Side-chain changes in an antibody Fv modelled against an NfeD-like domain

The target was an NfeD-like C-terminal domain-containing protein from Actinomycetes.

Target sequence (residues cited without a prefix): MARDASAVGRVGELVHPTRGADGPGEVKVRIRGASEIYLAWSEEPLPAGTAVLVVESRGARTVDVVPWSSPLPD

Starting Fv (heavy chain H: and light chain L:, each numbered sequentially): VH: QVQLVQSGAEVKKPGASVKVSCKASGYNFLYYFLHWVRQAPGQGLEWMGYILPLYDITKYNEKFKGKATMTSDTSASTAYMELSSLRSDDTAVYYCARVRPNQDLAMDYWGQGTTVTVSS VL: DIVMTQSPSTLSASVGDRVTITCKASQSIGLYVAWYQQKPGKAPKLLISGTTKLHSGVPSRFSGSGSGTEFTLTISSLQPDDFATYFCQQTLDRETTFGQGTKLEIK

In silico complex, binder last:
Amino acid sequence: MARDASAVGRVGELVHPTRGADGPGEVKVRIRGASEIYLAWSEEPLPAGTAVLVVESRGARTVDVVPWSSPLPD
Amino acid sequence: QVQLVQSGAEVKKPGASVKVSCKASGYNFLYYFLHWVRQAPGQGLEWMGYILPLYDITKYNEKFKGKATMTSDTSASTAYMELSSLRSDDTAVYYCARVRPNQDLAMDYWGQGTTVTVSS
Amino acid sequence: DIVMTQSPSTLSASVGDRVTITCKASQSIGLYVAWYQQKPGKAPKLLISGTTKLHSGVPSRFSGSGSGTEFTLTISSLQPDDFATYFCQQTLDRETTFGQGTKLEIK
């Protein structure tokens, strides 16, 4: 099972909205073909479906996220 | 084509500082992590930290907090690492390397390295 | 920190030999291993990521295997161009760590 620190630097999608300081949402992150769900905090509220980058781990499957618009061609 | 070009070799005296640059081309500089890795003479690879230019997010290996400062200039697609209060054991080759988010977090492209020599 | 312990430190082999280099992680890292080749005076080059995925342009004689805590890099038929130092890396945590390296000497 992936640890919280392992999510840092990975892009995920919110499956439950964040509420800024009022509460976390939930982010789904794909780690090596498996989906992991974390509680996600962001500075501003973000709706479900938003692509986000995990920037820090708080432990206990809880992370901080920022919006991620990904124009990256591979 | 992705390319990371680093600044040239530096010879410094103890107590001085040095700023190494890493100029990126061939990809969107904002959206990739740039890591710094050092290699002392005859030694292995040691991770120093990274920067993500889009959000100006940095993380440092605890060993190098206070020693290294990582910054970027997004208009020049260039990352910098400054080493302060140089000592002889800071003598090493310093590499920048790219890591893409949401992928295997391997370092897929490397700069050519910058040799920093600290001697009296 | 996750410690990556690489063995052997130095390996001597002949052209055509099958060569295996081992890397052990101090805790389970799933499949989050990369392997690099470094020739003297040059930057490392990525060979394999995700334990088994060959990087573009890497000859098929290179392969990787393992999971959890034990991982291997294999060169199926050693070529003169394969003289180099090899490093493993854990890519699970953002605070990534490398093995100490294996110097492959061709006899």
């Amino acid at each position: 099972m992936a640890r919280d620190a392992s999510a840092v630097g990975r892009v995920g999608e919110l499956v439950h909205p964040t509420r800024g300081a009022d509460g976390p949402g939930e982010v789904k992150v794909r780690i090596r073909g498996a989906s992991e769900i974390y509680l996600a905090w962001s500075e501003e509220p973000l709706p479900a479906g938003t692509a986000v980058l995990v920037v820090e781990s708080r432990g206990a499957r809880t992370v901080d996220v920022v919006p991620w618009s990904s124009p990256l061609p591979d | 084509q992705v390319q990371l070009v680093q600044s040239g070799a530096e010879v410094k005296k103890p107590g001085a500082s040095v700023k190494v640059s890493c100029k990126a081309s061939g990809y969107n500089f904002l959206y990739y992590f740039l890591h710094w890795v050092r290699q002392a003479p005859g030694q292995g690879l040691e991770w120093m930290g990274y920067i993500l230019p889009l959000y100006d997010i940095t993380k440092y290996n605890e060993k190098f907090k206070g020693k290294a400062t990582m910054t970027s200039d997004t208009s020049a697609s260039t990352a910098y690492m400054e080493l302060s209060s140089l000592r002889s054991d800071d003598t090493a080759v310093y590499y920048c390397a790219r890591v893409r988010p949401n992928q295997d977090l391997a370092m897929d492209y490397w700069g050519q390295g910058t040799t920093v020599t600290v001697s009296s | 920190d996750i410690v990556m312990t690489q063995s052997p430190s130095t390996l001597s082999a002949s052209v055509g030999d099958r060569v295996t280099i081992t890397c052990k992680a101090s805790q389970s890292i799933g499949l989050y291993v990369a392997w690099y080749q470094q020739k003297p005076g040059k930057a490392p080059k990525l060979l394999i990521s995700g334990t088994t995925k060959l990087h573009s342009g890497v000859p098929s004689r290179f392969s990787g295997s393992g999971s959890g805590t034990e991982f291997t890099l294999t060169i199926s038929s050693l070529q003169p161009d394969d003289f180099a130092t090899y490093f493993c890396q854990q890519t699970l945590d953002r605070e990534t760590t490398f093995g100490q390296g294996t110097k492959l000497e061709i006899k």

All structures and outcomes came from computational prediction, and none was measured in an assay.

Trial 1. The change L:L92I replaced a CDR-L3 leucine that lay against target S6. For this variant, the predicted affinity declined, and the starting Fv remained the working design. The complex could not be modelled reliably, so no contacts explained the loss. Isoleucine branches closer to the backbone than leucine, which may have suited the loop poorly.

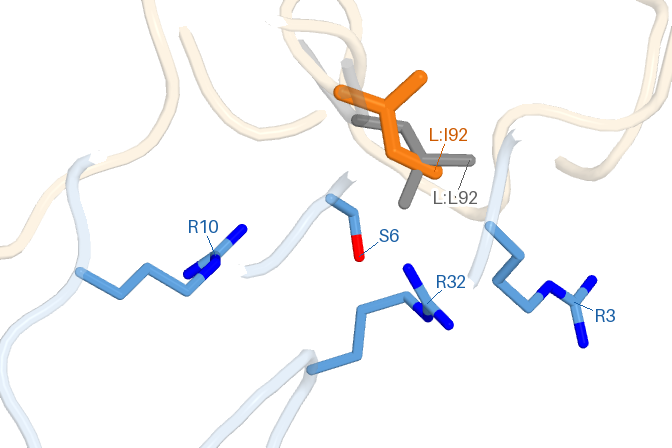
L:L92I near target S6, R10 and R32, with the old side chain gray, the new one orange and target residues blue. Only one of the repeated predictions is pictured each time, with dashes for its possible hydrogen bonds; only those that persist from model to model count as bonds in the text.

Trial 2. H:N102L put leucine in place of a CDR-H3 asparagine that rested on target V11. It made predicted binding weaker and was dropped. No dependable pose emerged, but since the side chains are similar in size, a loss of polarity or a difference in shape was a plausible cause.

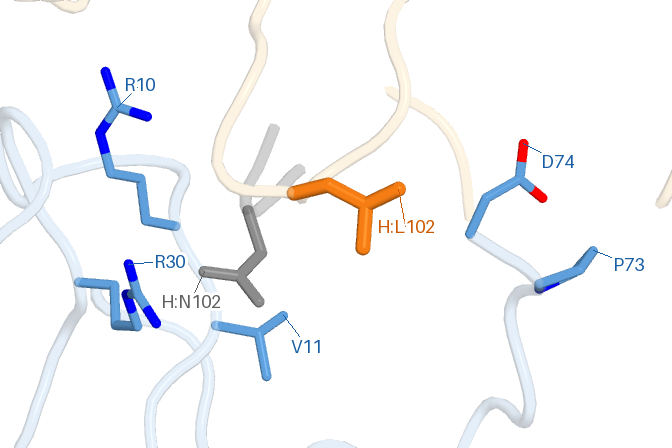
H:N102L with target R10, V11, R30, P73 and D74.

Trial 3. H:N102S was paired with L:R94K in CDR-L3, at positions that touched target V11 and V8, respectively. Predicted affinity registered as essentially flat, and neither change was kept. The serine only grazed G9 and R10, while the lysine retained V8 and formed a salt bridge with E56. H:L105 also gained contact with G9. Both conservative changes may have been tolerated, or their effects may have cancelled.

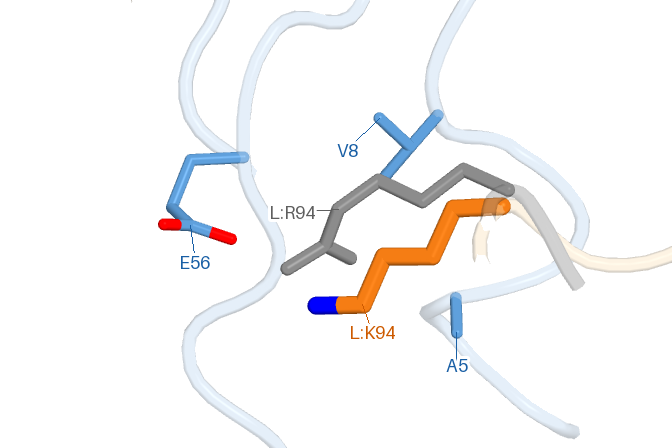
L:R94K with target A5, V8 and E56.

Trial 4. H:R100F replaced a CDR-H3 arginine that formed a salt bridge with target D74. Its predicted effect on binding was judged favorable, and it entered the working design. The phenylalanine made only glancing contact with W68 and S70, but neighboring H:P101 now reached L53. The benefit may therefore have come from the seating of the loop more than from the ring's own packing.

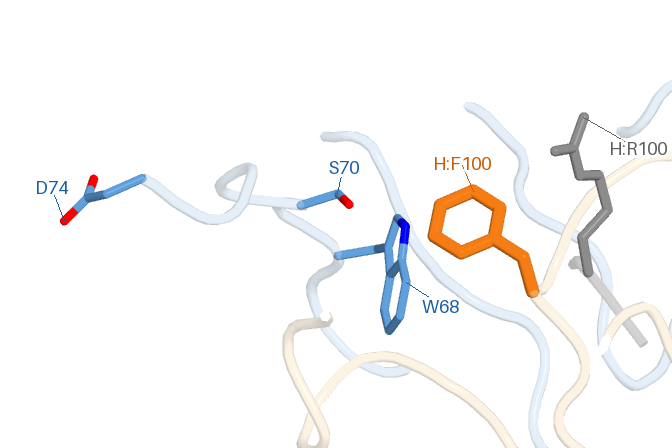
H:R100F with target W68, S70 and D74.

Trial 5. H:Y27T altered a CDR-H1 residue with no persistent target contact, and H:Y55F a CDR-H2 tyrosine that lay on V66 and hydrogen-bonded to the P67 backbone. Relative to the working design, the pair seemed in prediction to disfavor complex formation and was set aside. H:F55 kept V66 but lost the hydrogen bond, and the salt bridge from H:K59 to E56 disappeared. These losses may have outweighed new contacts from H:T27, H:V2 and H:R98 to D74, and from H:F100 to P71.

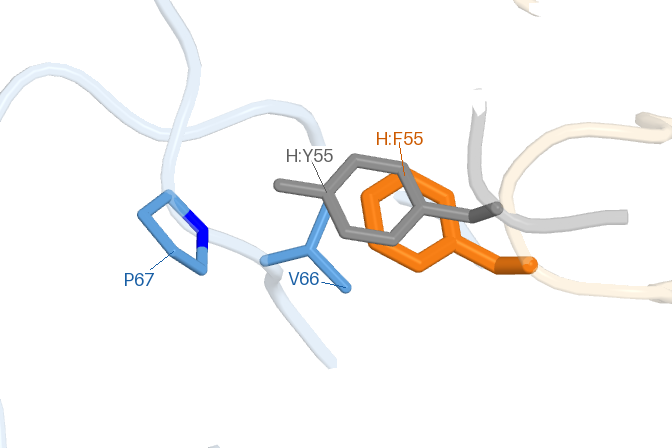
H:Y55F with target V66 and P67.

Trial 6. H:N28L, H:P101V and H:N102W were made together. In the working design, H:N28 brushed target P71, H:P101 sat against L53 and W68, and H:N102 lightly touched G9 and R10. The combination was predicted to be highly detrimental to binding and was discarded. It gave no reliable pose to interpret. Losing proline's rigidity or adding a bulky indole could have disrupted CDR-H3, although no single change could be blamed.

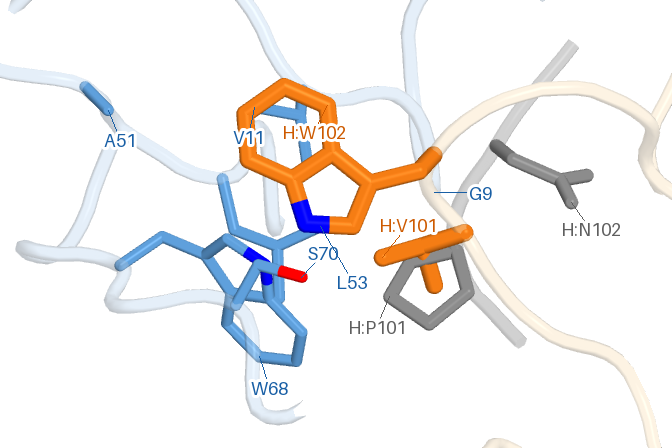
H:P101V and H:N102W with target G9, V11, L53 and W68.

Trial 7. H:Y55F was combined with L:S28G in CDR-L1. The tyrosine contacted target V66 and the P67 backbone, and the serine's backbone hydrogen-bonded to R32. For this variant, the computed affinity fell sharply, and the working design stood. The binding geometry was too uncertain to assign contacts. Both trials that removed the H:Y55 hydroxyl lost ground, suggesting that its hydrogen bond mattered, though neither isolated it and glycine may also have loosened CDR-L1.

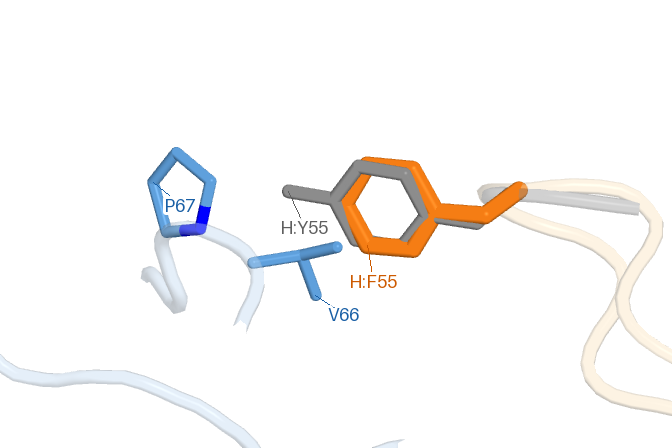
H:Y55F beside target V66 and P67.

Trial 8. H:Y31K in CDR-H1 accompanied L:D93Q in CDR-L3. The tyrosine lay along target W68 to P71 and hydrogen-bonded to the S69 backbone, while the aspartate hydrogen-bonded to S6. The pair made predicted binding stronger, and both changes were carried forward. H:K31 kept W68, P71 and the backbone bond, and added a hydrogen bond to the S69 side chain. H:Y32 gained P71, and H:F100 gained P71 and L72, whereas L:Q93 scarcely met A5 and S6, and L:L92 lost R32. A slender, flexible donor may have fitted the target's C-terminal loop better, but its contribution was not isolated.

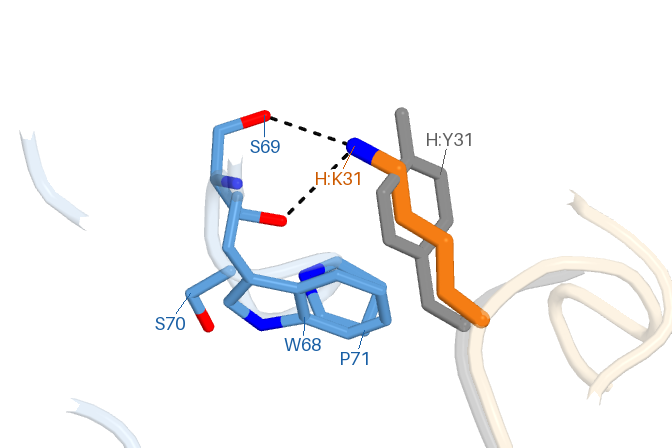
H:Y31K with target W68, S69, S70 and P71.

Trial 9. H:K31F and L:L92Y replaced the lysine that engaged target W68, S69 and P71 and the leucine that touched S6 and bonded through its backbone to R10. Predicted affinity registered a large drop, and the pair was rejected. H:F31 retained W68 and P71 but lost the hydrogen bonds to S69, and L:Y92 kept only the bond to R10. H:N28 and H:Y32 also lost P71, and H:L52 lost W68. The missing donor, the bulkier CDR-L3 residue or both were likely responsible.

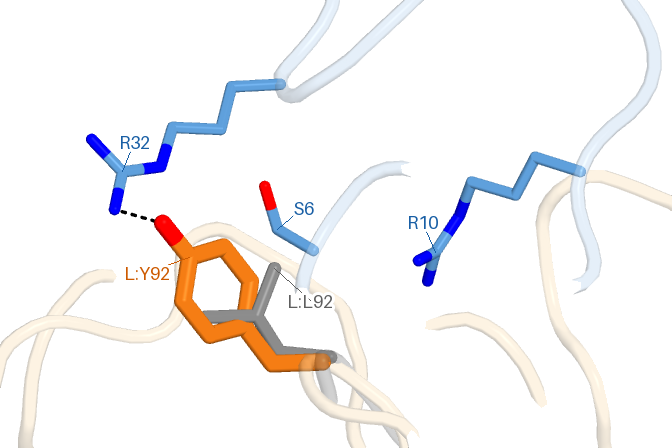
L:L92Y with target S6, R10 and R32.

Trial 10. H:K31Y restored tyrosine where lysine bonded to target S69, and L:Y32F altered a CDR-L1 tyrosine that contacted R10, I31 and R32 and hydrogen-bonded to the R32 backbone. The computed verdict on binding was unfavorable, so neither was retained. H:Y31 lay against W68, S70 and P71 without bonding to S69, and L:F32 kept its packing but not its hydrogen bond. H:N28, H:Y32 and H:F100 lost P71, although contacts were gained at W68 and S70. This again suggested a preference for H:K31, with the light-chain contribution unresolved.

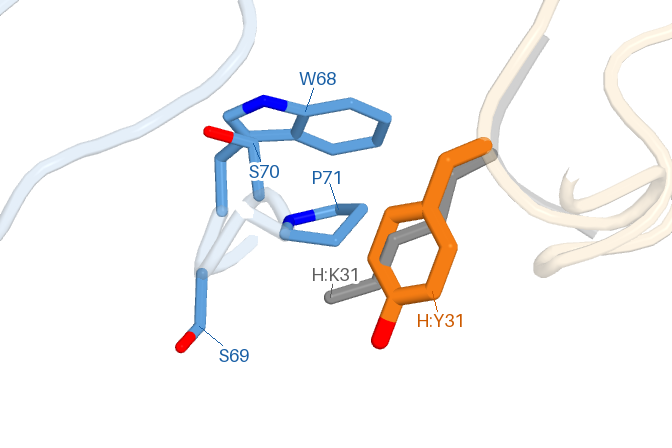
H:K31Y with target W68, S69, S70 and P71.

Trial 11. H:L54V, H:F100R and L:Y32L were introduced together. H:L54 in CDR-H2 had only skimmed target W68, H:F100 had rested on P71 and L72, and L:Y32 had engaged R10, I31 and R32. The set seemed to favor complex formation in the model and became part of the working design. H:V54 settled against W68, and H:R100 lay on P71 and hydrogen-bonded to its backbone. H:R98 gained a salt bridge with D74, and H:N102 bonded to the backbones of G9 and V11. Meanwhile, L:L32 hardly reached R10, H:Q103 lost R30 and H:N28 lost P71. The heavy-chain gains apparently outweighed these losses. The returning arginine had a different partner than before trial 4, suggesting that its value depended on its surroundings.

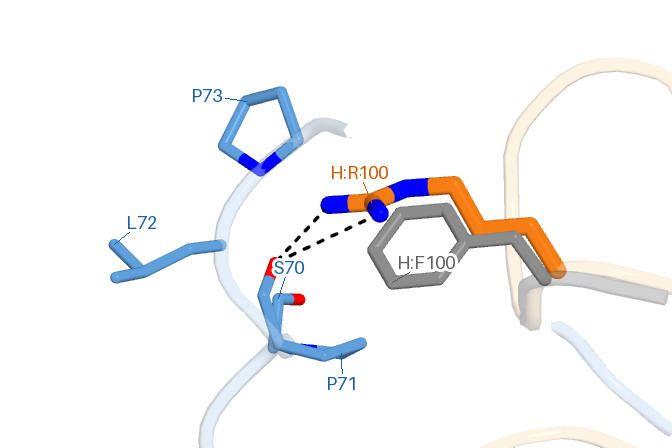
H:F100R with target S70, P71, L72 and P73.

Trial 12. L:T91Q lengthened a CDR-L3 residue whose backbone hydrogen-bonded to target R10. Relative to the working design, it was predicted to be strongly detrimental to binding and was not kept. The backbone bond persisted, so the contacts did not explain the result. The compact threonine may have supported the loop's shape.

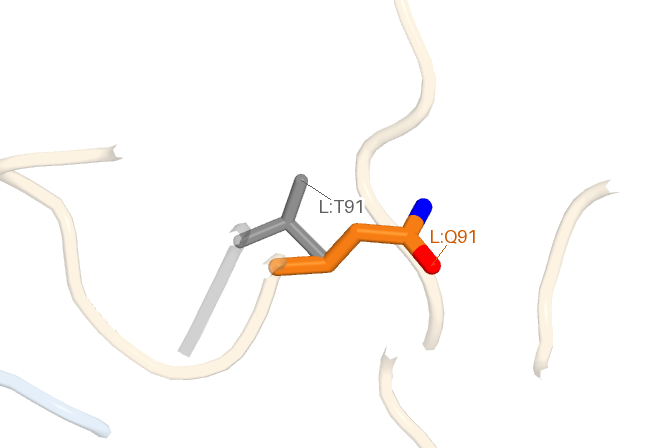
L:T91Q, with no target residue close enough to be drawn.

Trial 13. H:F33Y added a hydroxyl to a CDR-H1 ring that lay against target G9. For this variant, the predicted affinity declined steeply, and phenylalanine was retained. No trustworthy pose was obtained. Because glycine lets a ring approach the backbone closely, there may have been neither room nor a partner for the hydroxyl.

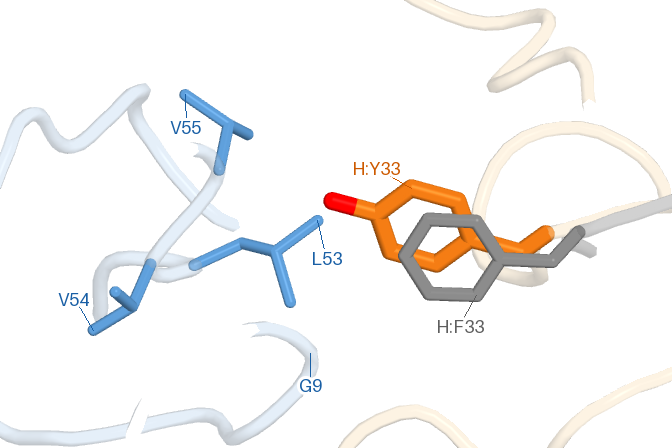
H:F33Y with target G9, L53, V54 and V55.

Trial 14. L:Q93I and L:R94L altered adjacent CDR-L3 residues. The glutamine had touched target S6 and bonded to the A5 backbone, and the arginine had contacted A5 and V8 and formed a salt bridge with E56. The pair made modelled binding stronger and was adopted. L:I93 rested against M1 and A5, and L:L94 against V8. Aliphatic side chains plausibly suited these nonpolar N-terminal residues well enough to offset the lost polar bonds.

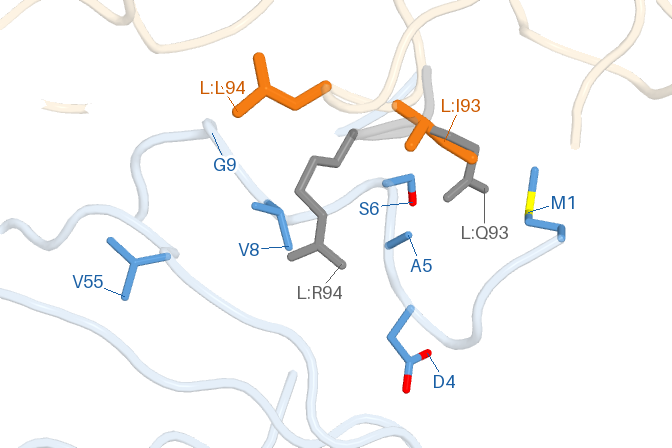
L:Q93I and L:R94L with target M1, A5, S6 and V8.

Trial 15. L:Q27M replaced a CDR-L1 glutamine in marginal contact with target M1. Predicted affinity came out about level, and the working design was left unchanged. The methionine lay against A2, while L:I93 gained S6 and L:L94 gained G9. Extra packing at this edge of the interface apparently added little.

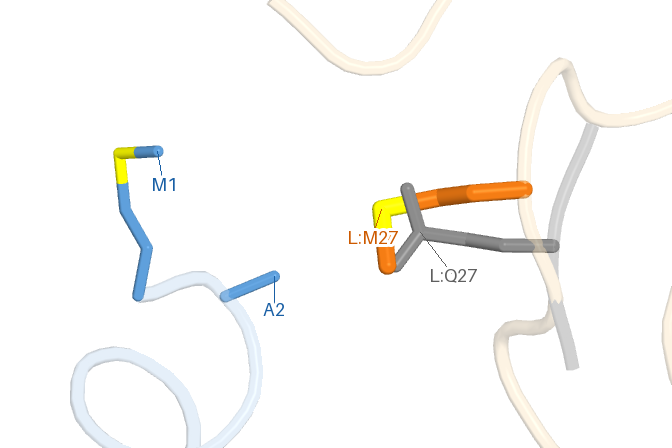
L:Q27M with target M1 and A2.

The best design overall was that of trial 14, which ranked far above the start in predicted binding and had a confidently modelled interface. It differed from the start by H:Y31K, H:L54V, L:Y32L, L:D93I and L:R94L.

Final sequence: VH: QVQLVQSGAEVKKPGASVKVSCKASGYNFLKYFLHWVRQAPGQGLEWMGYILPVYDITKYNEKFKGKATMTSDTSASTAYMELSSLRSDDTAVYYCARVRPNQDLAMDYWGQGTTVTVSS VL: DIVMTQSPSTLSASVGDRVTITCKASQSIGLLVAWYQQKPGKAPKLLISGTTKLHSGVPSRFSGSGSGTEFTLTISSLQPDDFATYFCQQTLILETTFGQGTKLEIK

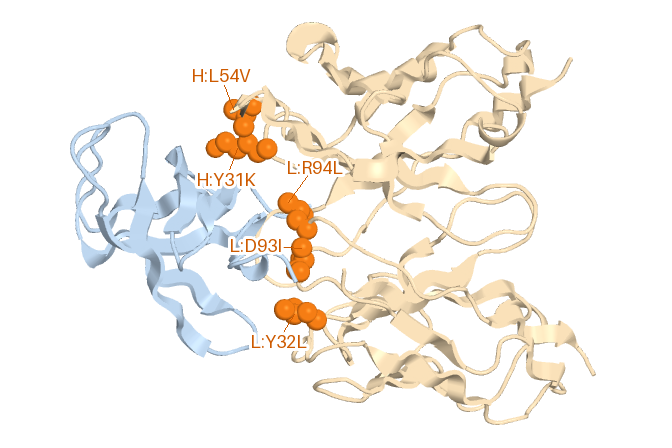
The whole final complex, with the target pale blue, the binder pale orange and side chains that differ from the start as orange spheres.

Taken together, the predictions favored a binder that surrounded target W68 with nonpolar surface from H:L52, H:V54, H:Y55 and H:P101, and offered hydrogen bonds to the stretch around it. Tyrosine at H:55 served P67, lysine at H:31 served S69, and arginine at H:100 served P71, although phenylalanine was preferred there in the starting background. H:K59 and H:R98 supplied positive charge opposite E56 and D74. Along target G9 to V11, the favored arrangement had phenylalanine at H:33, a small polar residue at H:102, and threonine and leucine at L:91 and L:92, whose backbones bonded to R10. Aliphatic residues at L:93 and L:94, tested as a pair, suited the N-terminal region, and an aromatic ring at L:32 was dispensable.

The single changes that the predictions disfavored most were H:F33Y and L:T91Q, followed by L:L92I and H:N102L. With less certainty, because the evidence came from combined changes, they also argued against aromatics at H:31, H:102 or L:92, removal of the H:Y55 hydroxyl and replacement of H:P101.